Student: The target is 5-hydroxyisourate hydrolase from Myliobatiformes: MTAPRLQHIQHHLVTSEKSNSWERDMSQSPLTTHALNTARGIPAARLAVTVSRLENEGWKEVARGVTNSDGRCPGLLTSQTFIPGIYKMKFATDEYWQSLKVASFYPYVEIVFNISDTSQKYHIALLLNPFSYTTYRGS

The starting nanobody, numbered sequentially along its chain, is: DVQLVESGGGVVQPGGSLRLSCVASGYTGEILWKGWYRQAPGKEREKVAHIDHLGLIGYADSAKGRFTISRDESKNTVYLQMNSLRPEDTAAYYCRALLLRDLSWYWGQGTLVTVSS

Tutor: None of these binders has been made or tested, so every structure and outcome is a prediction.

Student: The first step is W105F in the binder's CDR3, where tryptophan rests against target G41. Stronger binder, weaker binder, or no change?

Tutor: A much weaker binder, as predicted. No reliable pose emerges. In this design, the smaller ring may provide too little contact.

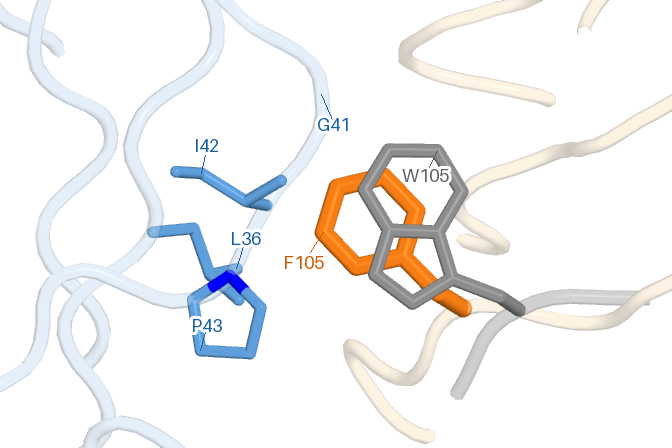
W105F near target L36, G41, I42 and P43, with the old side chain gray, the new one orange and target residues blue. In every panel, a dashed line is a polar contact in that particular model; the text goes by what most predictions agree on, which may be fewer bonds.

Student: H53 in CDR2 touches and hydrogen-bonds to target T134 and Y136. Is H53F neutral for binding?

Tutor: No, it is predicted to be very detrimental, leaving the pose uncertain. Phenylalanine keeps a ring but lacks the nitrogens that probably anchor histidine here.

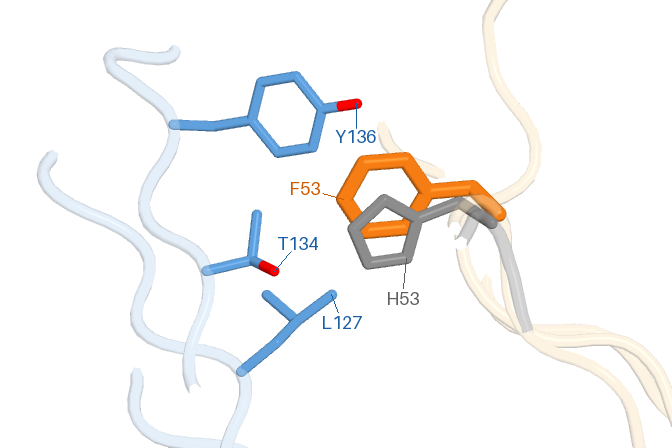
H53F beside target L127, T134 and Y136.

Student: H50, also in CDR2, only grazes target T38 and A39. Which way does binding move with H50S?

Tutor: Sharply downward in the prediction, with no dependable pose. Such light contacts don't explain that; perhaps histidine supports neighbouring binder residues.

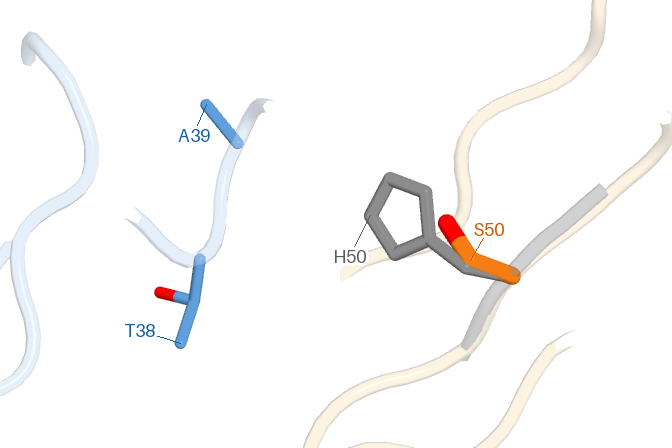
H50S overlaid on the earlier pose, near target T38 and A39.

Student: W33 in CDR1 lies against target T38 and G41 and hydrogen-bonds to the T38 backbone. Does W33K gain or lose affinity?

Tutor: It is expected to lose a great deal, and cannot be placed reliably. Flexible lysine probably cannot replace a flat ring that also holds a hydrogen-bond donor in position.

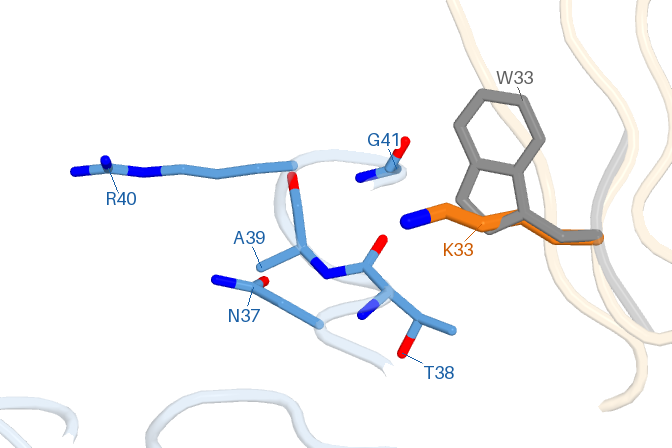
W33K overlaid on the earlier pose, beside target T38 and G41.

Student: L103 in CDR3 contacts target A125. Rate L103M as positive, negative or null for affinity.

Tutor: Null, most likely, by the prediction. The pose shifts and methionine touches target L36 as well as A125, apparently an even trade of hydrophobic side chains. The starting design remains the running best.

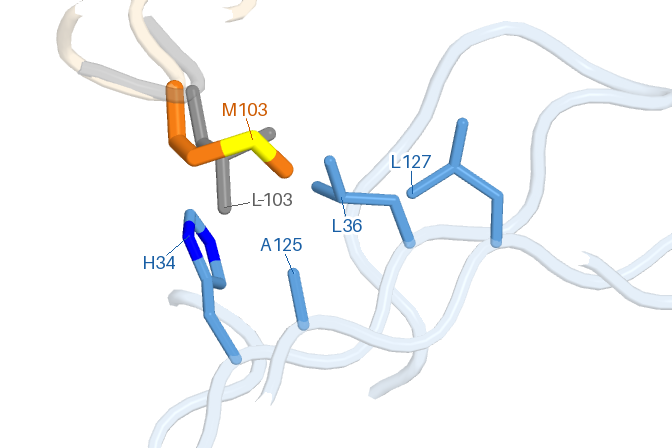
L103M near target L36 and A125, with the old binder overlaid on the new pose.

Student: L100 in CDR3 leans on target Y136. What does L100R do to complex formation?

Tutor: It is predicted to favour it, and this becomes the running best. Arginine still leans on Y136, so the contacts don't explain the gain, though its flat, charged tip can suit an aromatic ring.

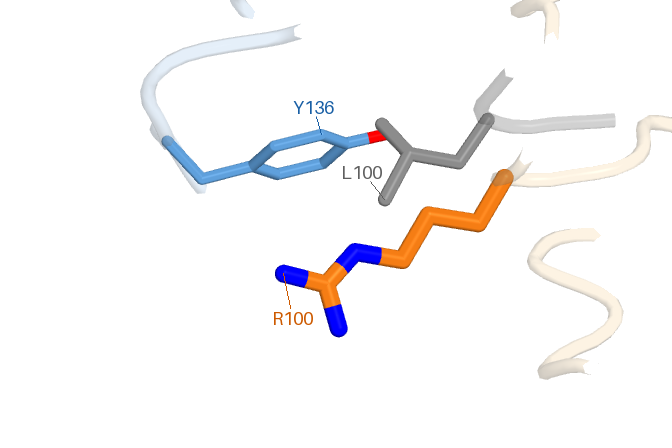
L100R beside target Y136.

Student: With R100 in place, binder L103 touches target A125 and Y136. How would you classify L103G?

Tutor: As a far weaker predicted binder, without a trustworthy pose. Glycine removes the hydrophobic contact and may also loosen the loop.

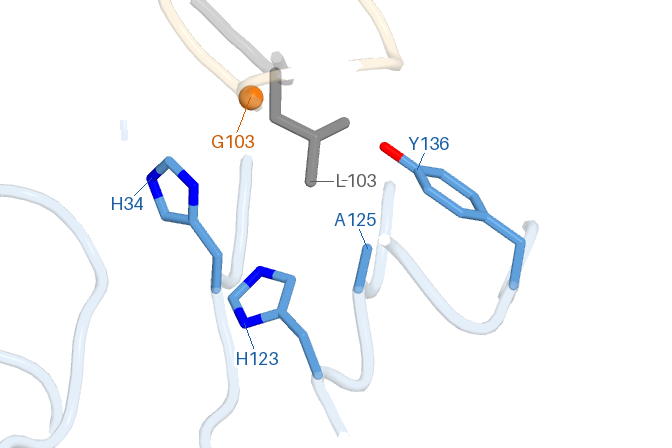
L103G near target H34, H123, A125 and Y136.

Student: D52 in CDR2 hydrogen-bonds to target N129. Is D52E a neutral change?

Tutor: No, it is computed to be detrimental. Glutamate keeps the N129 bond and also touches and bonds to target T38, while binder H53 trades its bond to T134 for one to Y136. The extra length may disturb its neighbour's fit.

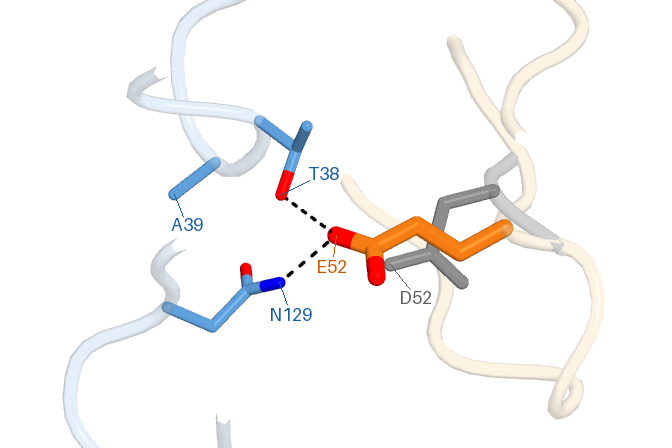
D52E near target T38, A39 and N129.

Student: Back to binder W105, against target G41. Where does binding go with W105T?

Tutor: Steeply downward, the prediction says, and no convincing pose remains. Threonine is probably too short to cover the surface an aromatic ring reaches.

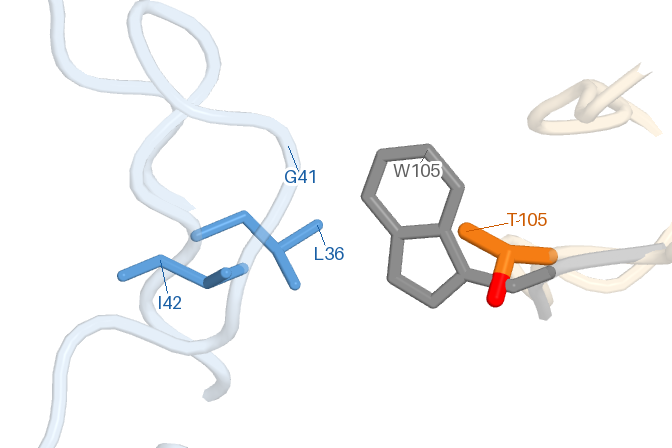
W105T overlaid on the earlier pose, near target L36, G41 and I42.

Student: This step pairs L56R in CDR2 with R100L. L56 touches target N129, and R100 touches Y136. Is affinity gained or lost?

Tutor: Predicted affinity falls heavily, and the pose is unresolved. Undoing R100 gives up an earlier gain, but the starting design manages a pose with L100. That points to R56, perhaps too long or too charged for this spot.

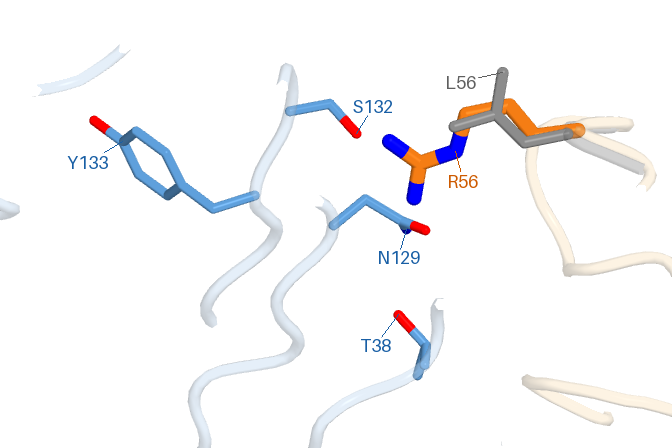
L56R overlaid on the earlier pose, near target N129 and S132.

Student: L98 in CDR3 sits against target L36. Is L98R positive, negative or null?

Tutor: Strongly negative, most likely, as no firm pose is predicted. A charge presumably fits poorly where two leucines meet.

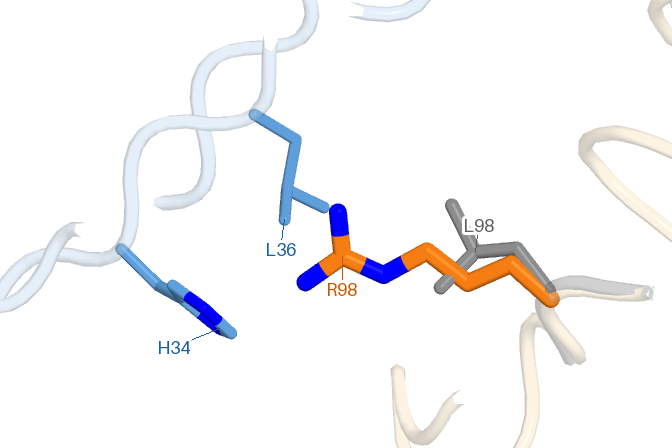
L98R overlaid on the earlier pose, near target H34 and L36.

Student: What about L56Q alone, replacing the binder leucine that touches target N129? How does complex formation respond?

Tutor: It is predicted to be essentially unaffected. Glutamine hydrogen-bonds to target S132, and binder L103 picks up contact with H34. A neutral polar side chain seems tolerable, but the running best still carries only L100R.

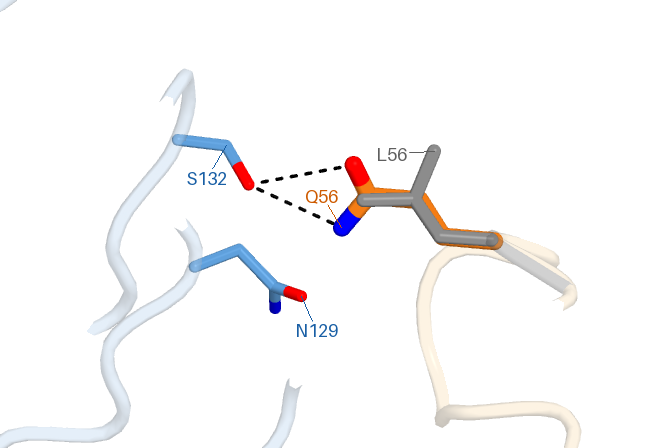
L56Q beside target N129 and S132.

Student: L103F replaces the binder leucine on target A125 and Y136. Stronger, weaker or unchanged?

Tutor: Stronger, in the prediction, and it joins R100 in the running best. F103 contacts target H34, L36, H123, A125 and Y136, and its backbone hydrogen-bonds to H34. The broad ring seems to fill this patch better than leucine or methionine.

Elsewhere, the binder's framework Y37 bonds to the target R40 backbone, H53 reaches L127 and W105 reaches L36, while H50 loses contact with A39 and L56 with N129.

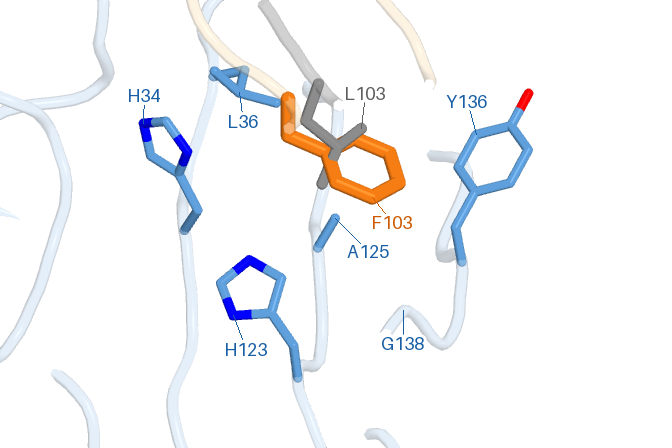
L103F among target H34, L36, H123, A125, Y136 and G138.

Student: Binder W33 still covers target T38 and G41 and bonds to the T38 backbone. Is W33S neutral?

Tutor: No, the predicted harm is large, with no credible pose. Serine can hydrogen-bond but, like lysine, lacks the broad ring this site appears to need.

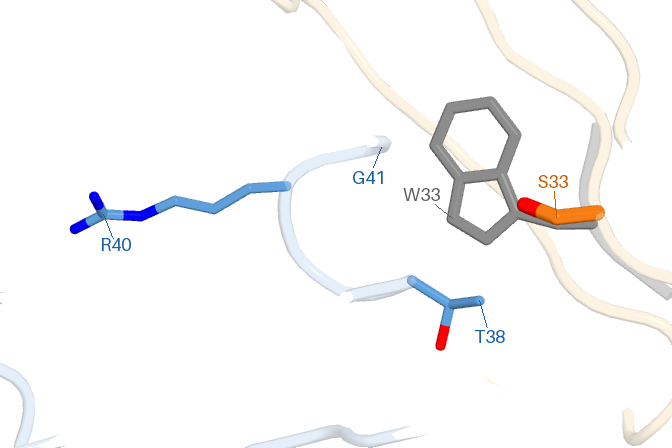
W33S near target T38, R40 and G41.

Student: Binder L98 rests on target L36. Which direction does binding take with L98F?

Tutor: Downward, as modelled. Phenylalanine touches target H34 as well as L36, and binder K47 and H50 gain bonds to the backbones of R40 and T38. But binder Y37 loses its R40 bond, F103 loses L36 and W105 loses P43. The bulkier ring may crowd its neighbours.

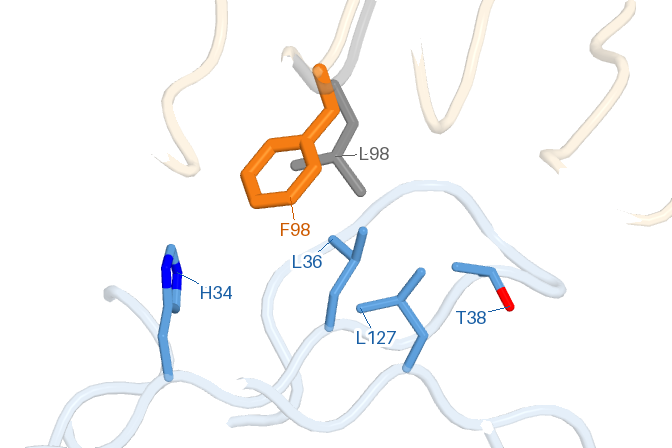
L98F near target H34, L36, T38 and L127.

Student: Now S104D with W105F, both in CDR3. S104 brushes target R72, and W105 now contacts L36, G41, I42 and P43. Does the variant gain or lose affinity?

Tutor: It is predicted to gain, and becomes the running best. D104 forms a salt bridge with target R72, F105 keeps tryptophan's contacts, and binder L98 reaches L127. The salt bridge is a plausible reason, but neither mutation is isolated in this background. W105F fares badly in the starting design, so its effect seems to depend on its surroundings.

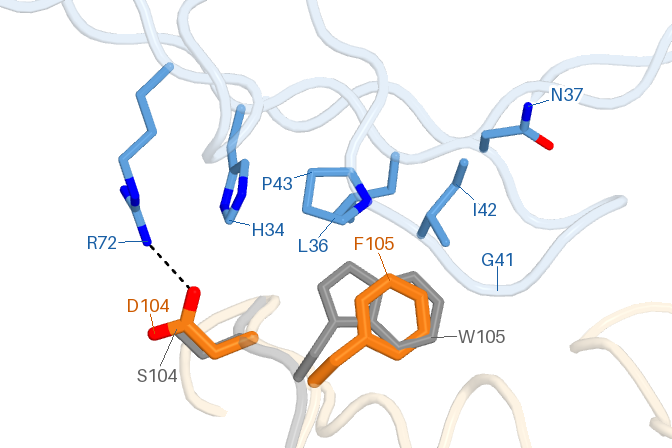
S104D and W105F near target L36, G41, I42, P43 and R72.

Student: Which design is best overall?

Tutor: That last one, with L100R, L103F, S104D and W105F. It is predicted to bind far better than the start, with a confidently modelled interface: DVQLVESGGGVVQPGGSLRLSCVASGYTGEILWKGWYRQAPGKEREKVAHIDHLGLIGYADSAKGRFTISRDESKNTVYLQMNSLRPEDTAAYYCRALLRRDFDFYWGQGTLVTVSS

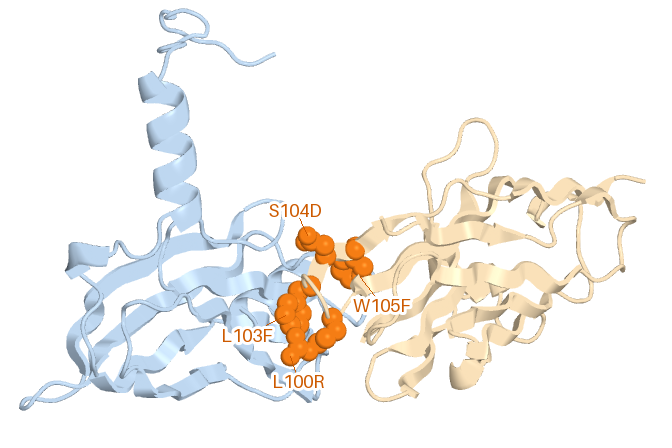
The final complex, with the target pale blue, the binder pale orange and side chains that differ from the start as orange spheres.

Student: So what does this target want from a binder?

Tutor: The predictions favour a hydrophobic CDR3 cluster around target L36: leucine at 98, phenylalanine at 103 reaching H123, A125 and Y136, and an aromatic ring at 105 over G41, I42 and P43. At 105, phenylalanine succeeds only alongside the other CDR3 mutations. Around that cluster they favour arginine at 100 against target Y136 and, tentatively, aspartate at 104 facing R72.

They also favour keeping binder W33 on target T38 and G41, the short D52 at N129, H53 bonding to T134, and H50 despite its light contact. Binder Y37, K47 and R96 bond to the target backbone from A39 to G41, and L32 touches L127 and Y136, though none of these is varied.

The predictions argue against stripping bulk from 33, 103 or 105, removing the polar ring at 50 or 53, lengthening 52, putting arginine or phenylalanine at 98, and probably arginine at 56. New contacts alone are not enough when they cost neighbouring residues theirs.